# A nanobody against a Brevibacterium winged helix-turn-helix regulator

The starting design is a nanobody (VHH) of 121 residues, modelled against a winged helix-turn-helix transcriptional regulator from Brevibacterium. The target sequence may represent one domain of that protein.

Target: MTHPVRTHTHPGTDSHSHGVEESSGSADGLGHVDDLAAIERTAEVFKALATPSRLRILLVLSHGQSTVTNIVDITGLSQPLVSQHLKLLRGLHLVSVQRLGREAIYSLMDDHVAHIILDAMAHTTEPLEG

Starting design: QVQLQESGGGLVQAGGSLRLSCAASGRTHYILTMGWFRQAPGKEREFVAAIMTILGPTNYADSVKGRFTISRDNAKNTVYLQMNSLKPEDTAVYYCAALALGGTSGRTLYWGQGTQVTVSS

Predicted starting complex, target first:
């Protein structure tokens, strides 16, 4: 899967009208609004990560793709709870699902999620060097 | 950058036991899975056993289930393969492997140099 880098090549297109000051939003606020929205989405991700059972599910998926049954077996959580967490995580774009026949196979959306969790765990468990 | 160092190989009689160790060093907190593969002369390298470094589930090749046990110590940097009821068919070079999360470039599989296990009749 190719994820194109969003290149806003400004050299030819942005004649750079700054004339949005009379719009319902402030002209300086457009970039500011985009930053605030990204911050809010990031906060929602951290809220989702703050539940130990969801962290356990995400850690299973950091090792590789998995079915609900396999996640249940590894985590010891109930199947309804695992399914409920996966639905929430999918809605936040933290996991993806591929359906092969009647089976649903879940994966982390990308390795950024794994990095966030592993770095946090390393921070909380590494001895301070001193 | 992960380095793996195996130890514990050797010569043992059929029916005997042997314990392999693999110590990981370097950027070990990114290791997702550690395990063992083996390669007999003239054959392809085959999976033996693996353990997830967090939560701890294990997986085994059918040919070793019930005889081999993979485990990890509290330091989380060393894994062991306890090999019981050894057979001549278990003769191989045993390689430690670690699957680690790389920076932004995905995942990297690291290998040790291997340790010889020879099971005599």
């Amino acid at each position: 899967m190719t994820h194109p880098v969003r290149t806003h090549t400004h050299p030819g297109t942005d004649s750079h009208s700054h004339g949005v000051e009379e719009s319902s939003g402030s002209a300086d606020g457009l970039g500011h609004v985009d930053d605030l929205a990204a911050i809010e989405r990031t906060a929602e991700v951290f809220k989702a990560l703050a539940t130990p059972s969801r962290l356990r599910i995400l850690l299973v998926l950091s090792h590789g793709q998995s079915t609900v049954t396999n996640i249940v077996d590894i985590t010891g959580l109930s199947q309804p709870l695992v399914s409920q967490h996966l639905k929430l995580l999918r809605g936040l774009h933290l996991v993806s699902v591929q359906r092969l026949g009647r089976e649903a196979i879940y994966s982390l959306m990308d390795d950024h999620v794994a990095h966030i969790i592993l770095d946090a765990m390393a921070h909380t468990t590494e001895p301070l060097e001193g | 950058q992960v380095q793996l160092q195996e130890s514990g190989g050797g010569l043992v009689q059929a029916g005997g036991s042997l314990r392999l160790s693999c110590a990981a060093s370097g950027r070990t907190h990114y290791i997702l899975t550690m395990g063992w593969f083996r390669q007999a002369p003239g054959k392809e390298r085959e999976f033996v056993a693996a353990i997830m470094t967090i939560l701890g589930p294990t997986n085994y090749a059918d040919s070793v289930k019930g005889r081999f046990t993979i485990s990890r110590d509290n330091a989380k940097n060393t894994v062991y393969l306890q090999m019981n009821s050894l057979k001549p068919e278990d003769t191989a070079v045993y390689y430690c492997a670690a699957l680690a999360l790389g920076g932004t470039s995905g995942r990297t599989l690291y290998w040790g140099q291997g340790t010889q296990v020879t099971v005599s009749s």

All structures and binding changes described here are computational predictions, with no measurement to confirm them. Residues are numbered sequentially along each chain, without an antibody numbering scheme.

The nanobody sits mainly across two helical stretches of the target, one from Arg56 to His63 and the other from Asp111 to Thr125. Its CDR1 loop spans both, with Leu32 on the first and His29 and Tyr30 on the second. CDR2 covers a largely nonpolar patch that includes the target's Leu59, Ile74 and Met121. In CDR3, Leu101 lies along the second helix, while Arg107 reaches the target's Ser62 backbone and Asp111 side chain.

Each step modifies the template, meaning the best design so far, and is judged against it.

## CDR1 on the two helices

Step 1 changes leucine 32 to tyrosine, and the variant is expected to be a much weaker binder. The leucine packs against the target's Ser62 and His63, and its backbone hydrogen-bonds to His63. The variant has no reliable pose, but a plausible reading is that a long, rigid ring fits poorly in this space. Leu32 stays.

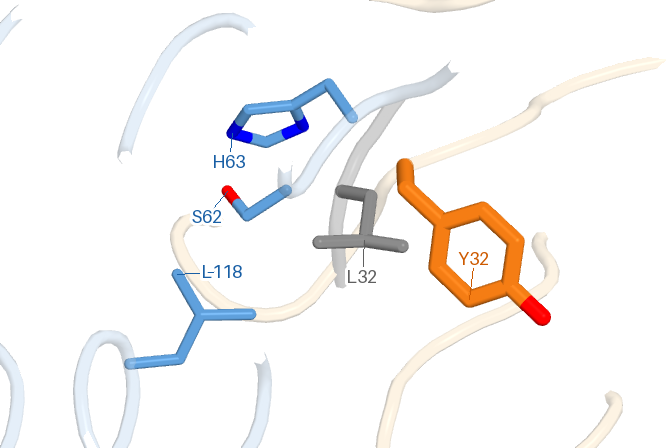
Leucine 32 to tyrosine beside Ser62, His63 and Leu118, with the old side chain in gray, the new one in orange and target residues in blue. The close-ups each come from a single predicted structure, whose polar contacts are dashed; the description keeps to bonds found in a majority of the models.

Step 2, tyrosine 30 to alanine, is predicted to be very damaging. The tyrosine rests on the target's His115 and Asp119 and hydrogen-bonds to the aspartate. Alanine has neither ring nor hydroxyl, which probably explains why the model cannot place the variant with confidence. The template is unchanged.

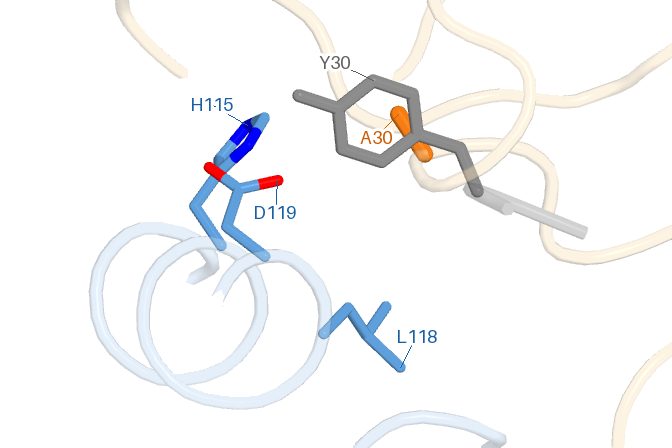
Tyrosine 30 to alanine, near the target's His115, Leu118 and Asp119.

## The CDR3 and CDR2 surfaces

In step 3, leucine 101 to tyrosine is predicted to strengthen binding. Both side chains pack on the target's Asp111, Ala114, His115 and Leu118, but tyrosine also reaches Ser62, touching it and hydrogen-bonding to its backbone. Binder Arg107 gives up its salt bridge to Asp111 and settles against His63, and binder Gly102 loses a backbone hydrogen bond to His115. Bridging the two helices with one side chain appears to outweigh these losses. This variant becomes the template.

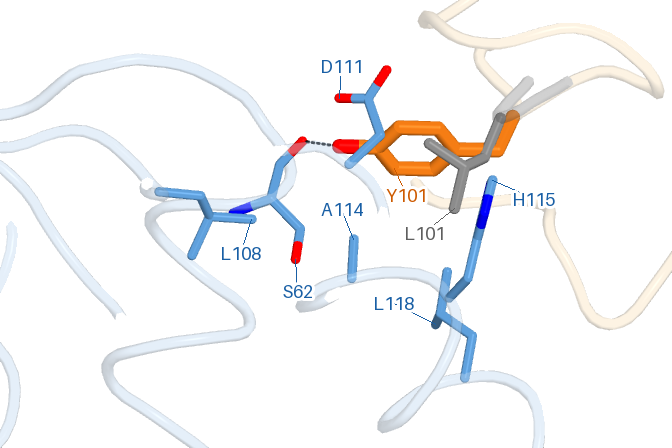
Leucine 101 to tyrosine among the target's Ser62, Asp111, Ala114, His115 and Leu118.

Step 4 changes isoleucine 54 to asparagine, making the nanobody far less likely to bind, by the model. Isoleucine lies against the target's Leu59 and Met121. No dependable pose emerges for the variant, perhaps because a short, polar amide offers these neighbors too little hydrocarbon surface. The substitution is discarded.

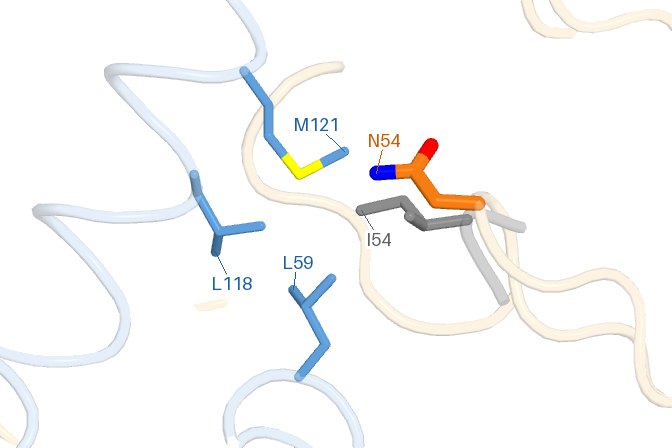
Isoleucine 54 to asparagine, overlaid on the earlier pose near the target's Leu59, Leu118 and Met121.

Step 5 combines threonine 33 to isoleucine with tyrosine 101 to leucine, and the pair is expected to hurt considerably. The threonine hydrogen-bonds to the target's His63, which isoleucine only grazes. Leucine at 101 loses the link to the target's Ser62, although the binder's Gly102 and Arg107 recover their earlier bonds. CDR2 also loses some packing on the target's Ile74 and Met121. Step 3 suggests that the leucine bears part of the cost, but the share due to Ile33 is unknown. Neither is kept.

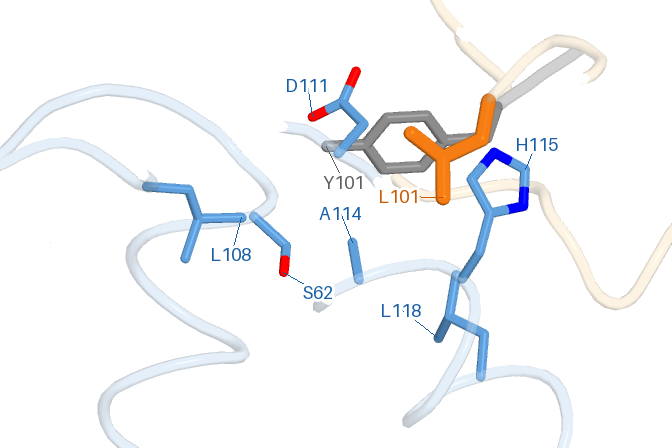
Tyrosine 101 to leucine in step 5, with the target's Ser62, Asp111, His115 and Leu118.

Step 6 makes two CDR3 substitutions, glycine 103 to serine and serine 105 to glycine, giving what is expected to be a stronger binder. Position 103 goes from no stable contact to brushing the target's His115. Ser105 had only skimmed the target's Asp111, whereas Gly105 forms a backbone hydrogen bond to His115. In CDR1, His29 gains a hydrogen bond to the target's Thr125, and Tyr30 trades packing on His115 for Ala122. Moving the flexible glycine may let the loop fit the helix better, though the two effects cannot be separated. Both enter the template.

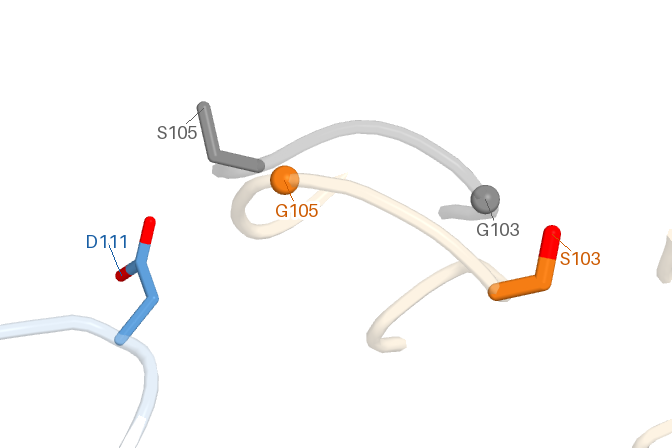
Serine 105 to glycine and glycine 103 to serine, near the target's Asp111.

## Around the CDR2 patch

Step 7 pairs isoleucine 54 to phenylalanine with tyrosine 101 to leucine and is predicted to weaken binding greatly. Phenylalanine keeps the contacts with the target's Leu59 and Met121 and adds Leu118. However, position 101 loses its hold on Ser62, and CDR1 loses contacts with the target's His63, Ala122 and Thr125. The extra nonpolar packing evidently does not compensate, although phenylalanine is not tested alone. The template stands.

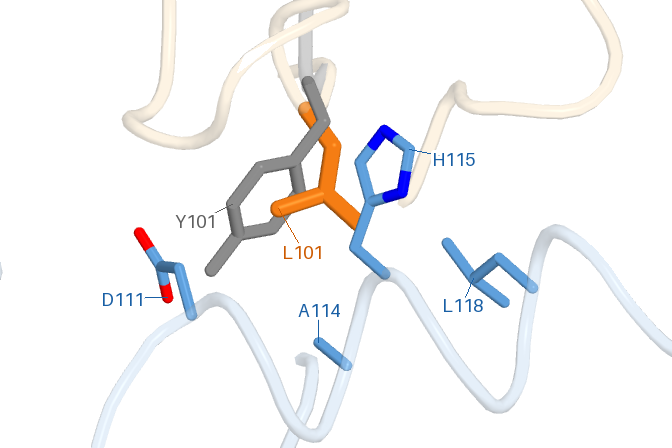
Tyrosine 101 to leucine in step 7, with the old binder overlaid on the new pose beside the target's Asp111, Ala114, His115 and Leu118.

Step 8 combines proline 57 to alanine with tyrosine 101 to leucine, and the result is less likely to bind, by the model. Alanine packs on the target's Ile74, which the proline only just reaches in this template. The Ser62 link disappears again, as do the hydrogen bonds from binder His29 and Gly105. Binder Arg107 regains its salt bridge to Asp111. The leucine could account for the decline, so little can be concluded about alanine, and both are dropped.

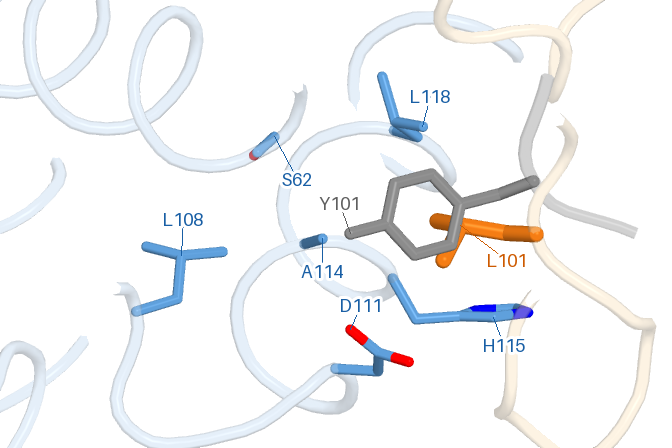
Tyrosine 101 to leucine in step 8, among the target's Ser62, Asp111, Ala114, His115 and Leu118.

In step 9, isoleucine 54 to valine and proline 57 to lysine are predicted to be tolerated together, with essentially no change. The smaller valine keeps the target's Met121 but loses Leu59. Lysine packs on the target's Ile74 and forms a salt bridge with Asp73. A loss and a gain may cancel, or both may matter little. The template remains as it is.

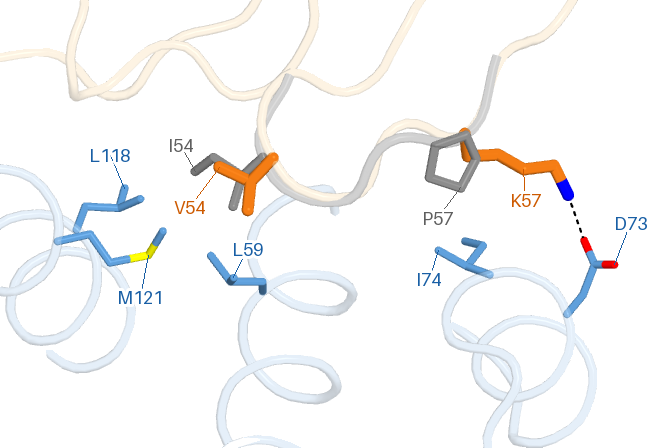
Isoleucine 54 to valine and proline 57 to lysine, with the target's Leu59, Asp73, Ile74 and Met121.

Step 10 changes tyrosine 30 to phenylalanine and leucine 55 to valine, yielding what is expected to be a far weaker binder. In the template, Tyr30 packs on the target's Leu118, Asp119 and Ala122 and hydrogen-bonds to Asp119, while Leu55 rests on Leu59 and Val60. Phenylalanine lacks the hydroxyl, and valine has a shorter reach. With no trustworthy pose, either or both could be responsible. Neither is carried forward.

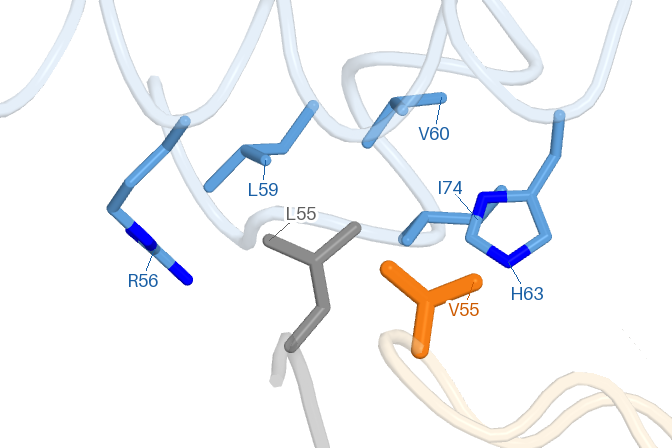
Leucine 55 to valine, near the target's Arg56, Leu59, Val60 and Ile74.

Step 11, threonine 53 to valine with isoleucine 54 to lysine, is predicted to be advantageous. Position 53 has no lasting target contact before or after. Position 54 leaves the target's Leu59 and Met121 and packs on Leu118 instead. Lysine's long hydrocarbon stem can lie on a nonpolar surface while its charged tip stays in water, and valine might influence the loop's shape. The contacts do not establish which matters. The pair joins the template.

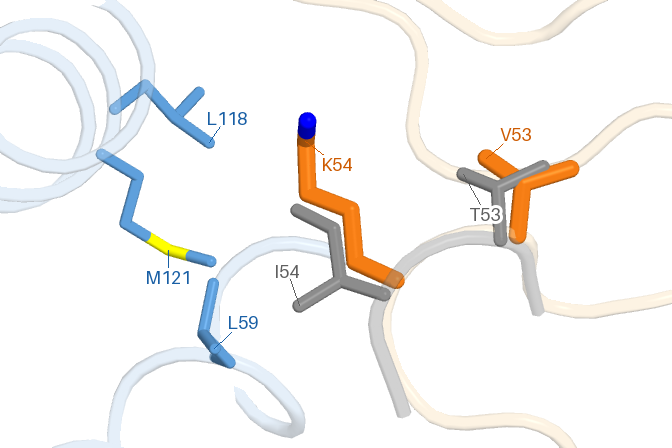
Isoleucine 54 to lysine and threonine 53 to valine, beside the target's Leu59, Leu118 and Met121.

In step 12, leucine 55 to aspartate is expected to hurt severely. The leucine covers the target's Leu59 and Val60, and the variant finds no convincing pose. A short, charged side chain would probably shed water here without gaining a polar partner. Leu55 is retained.

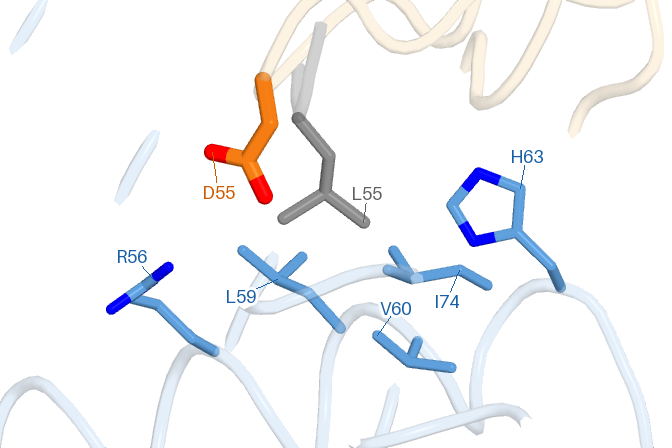
Leucine 55 to aspartate, overlaid on the earlier pose near the target's Arg56, Leu59 and Val60.

## CDR3 and CDR1 along the helices

Step 13 changes glycine 106 to threonine and arginine 107 to leucine, a combination predicted to be highly damaging. The glycine makes only glancing contact with the target's Asp111. The arginine packs on His63 and hydrogen-bonds to the backbone of Ser62 and His63, at the end of the first helix. Leucine's side chain cannot make such bonds, and threonine may restrict the loop, but the variant's pose is too uncertain to check either idea. Both are discarded.

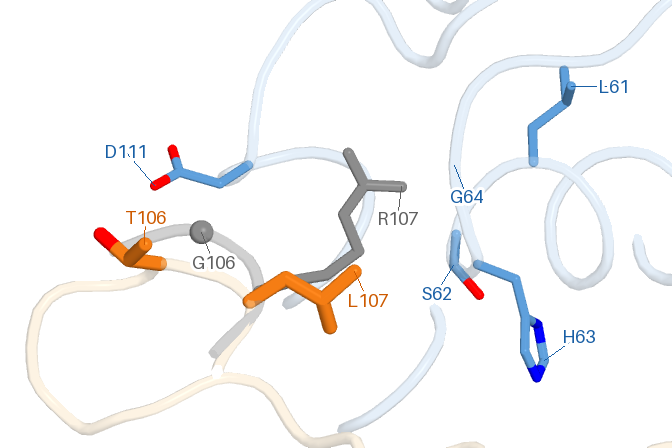
Arginine 107 to leucine and glycine 106 to threonine, with the target's Ser62, His63, Gly64 and Asp111.

Step 14, histidine 29 to serine, leaves the nanobody about as likely to bind, by the model. Serine keeps the packing on the target's Ala122 and loses the hydrogen bond to Thr125. That bond, at the edge of the site, seems to contribute little. With nothing gained, the template keeps His29.

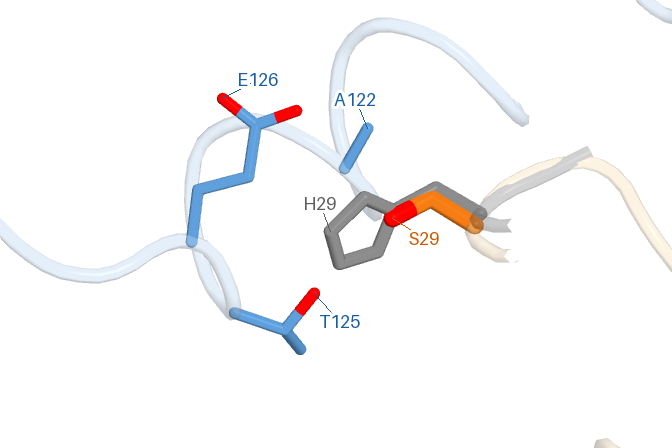
Histidine 29 to serine, beside the target's Ala122, Thr125 and Glu126.

In step 15, arginine 107 to tyrosine is predicted to weaken binding sharply. Tyrosine packs on the target's Ser62 and hydrogen-bonds to the backbone of Ser62 and Gly64, but loses arginine's contacts with His63. Its neighbors also shift: binder Tyr101 exchanges its hydrogen bond to Ser62 for one to Asp111, and binder Gly105 loses its bond to His115. The ring thus appears to form its own bonds at the expense of the rest of the loop. Arg107 stays.

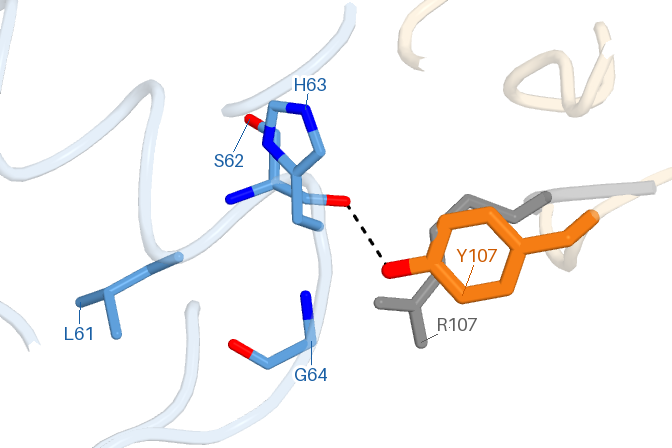
Arginine 107 to tyrosine, against the target's Leu61, Ser62, His63 and Gly64.

Step 16 changes leucine 32 to lysine, and the variant is expected to be a much weaker binder. The leucine now sits between the helices, touching the target's Ser62, His63 and Leu118. The variant cannot be placed reliably. Together with step 1, this suggests a confined site that suits a compact nonpolar side chain. The template is unchanged.

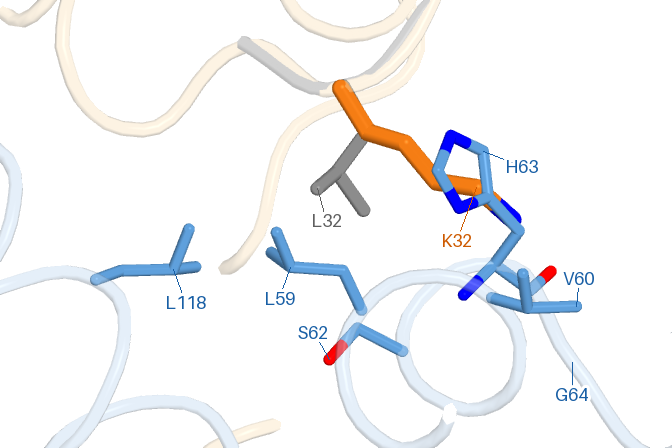
Leucine 32 to lysine, overlaid on the earlier pose near the target's Ser62, His63 and Leu118.

Step 17 combines tyrosine 30 to arginine with tyrosine 101 to leucine and is expected to hurt substantially. Arginine might seem a natural partner for the target's Asp119, yet it packs on His115 and gives up tyrosine's contacts with Leu118 and Asp119. Binder His29 hydrogen-bonds to Asp119 instead, and binder Arg107 regains its salt bridge. The links from position 101 to Ser62 and from Gly105 to His115 are lost. Both substitutions may contribute, and neither is kept.

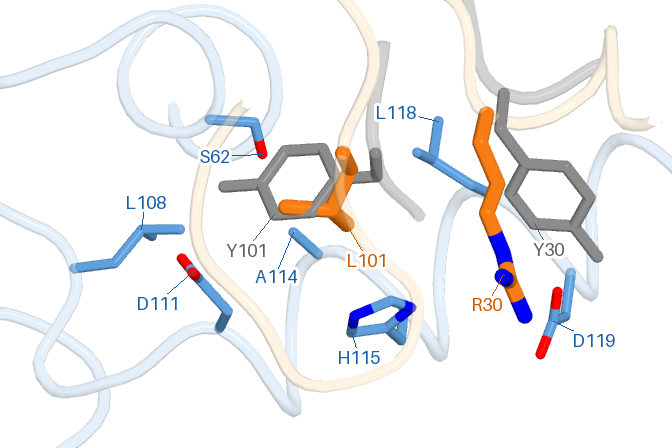
Tyrosine 101 to leucine and tyrosine 30 to arginine, with the target's Ser62, His115, Leu118 and Asp119.

Step 18 pairs leucine 99 to phenylalanine with arginine 107 to lysine, making the nanobody much less likely to bind, by the model. Either residue at 99 only brushes the target's His63. Lysine keeps the hydrogen bond to the Ser62 backbone but loses arginine's contacts with His63, and binder Gly105 again lets go of His115. Positive charge alone may not replace arginine's broad, flat hydrogen-bonding group, although phenylalanine could also disturb the loop. The template is retained.

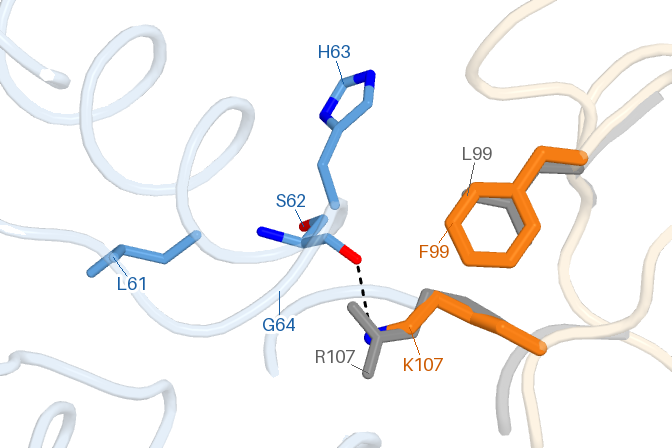
Arginine 107 to lysine and leucine 99 to phenylalanine, near the target's Ser62, His63 and Gly64.

## What the target asks of a binder

The best design overall is the template from step 11, which differs from the start at Val53, Lys54, Tyr101, Ser103 and Gly105. It is expected to be a much stronger binder than the starting design, although its modelled interface carries only moderate confidence.

Final design: QVQLQESGGGLVQAGGSLRLSCAASGRTHYILTMGWFRQAPGKEREFVAAIMVKLGPTNYADSVKGRFTISRDNAKNTVYLQMNSLKPEDTAVYYCAALAYGSTGGRTLYWGQGTQVTVSS

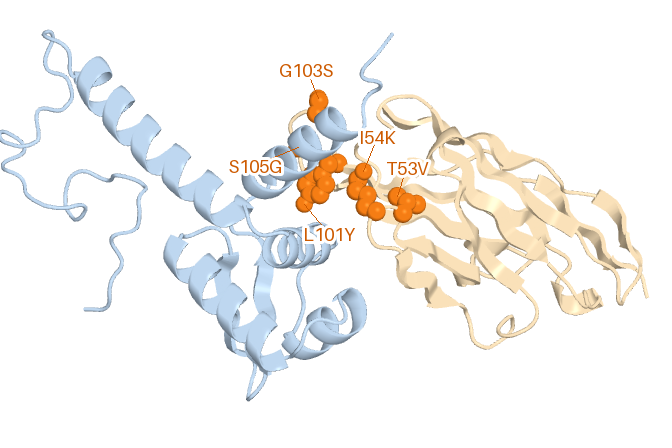
The whole final complex, with the target in pale blue, the binder in pale orange and the side chains that differ from the start as orange spheres.

The predictions favor a binder that ties the target's Ser62 and His63 to the helix face bearing His115, Leu118 and Asp119. Tyrosine at binder position 101 does this by packing on one helix and hydrogen-bonding to the other, and it is the only gain traced to a single substitution. Around it, the preferred side chains are a compact leucine at 32, a tyrosine at 30 that reaches the target's Asp119, an arginine at 107 for the end of the first helix, and a leucine at 55 over the target's Leu59 and Val60.

The pairs Ser103 with Gly105 and Val53 with Lys54 are also favored, though only as pairs. Binder position 29 accepts serine, and valine at 54 is tolerated alongside lysine at 57.

The predictions argue against a bulky ring or a charge at binder position 32, alanine at 30, asparagine at 54, aspartate at 55, leucine at 101 and tyrosine at 107. They also caution against prizing a single new bond, since several variants gain a salt bridge or hydrogen bond without any expected gain in binding.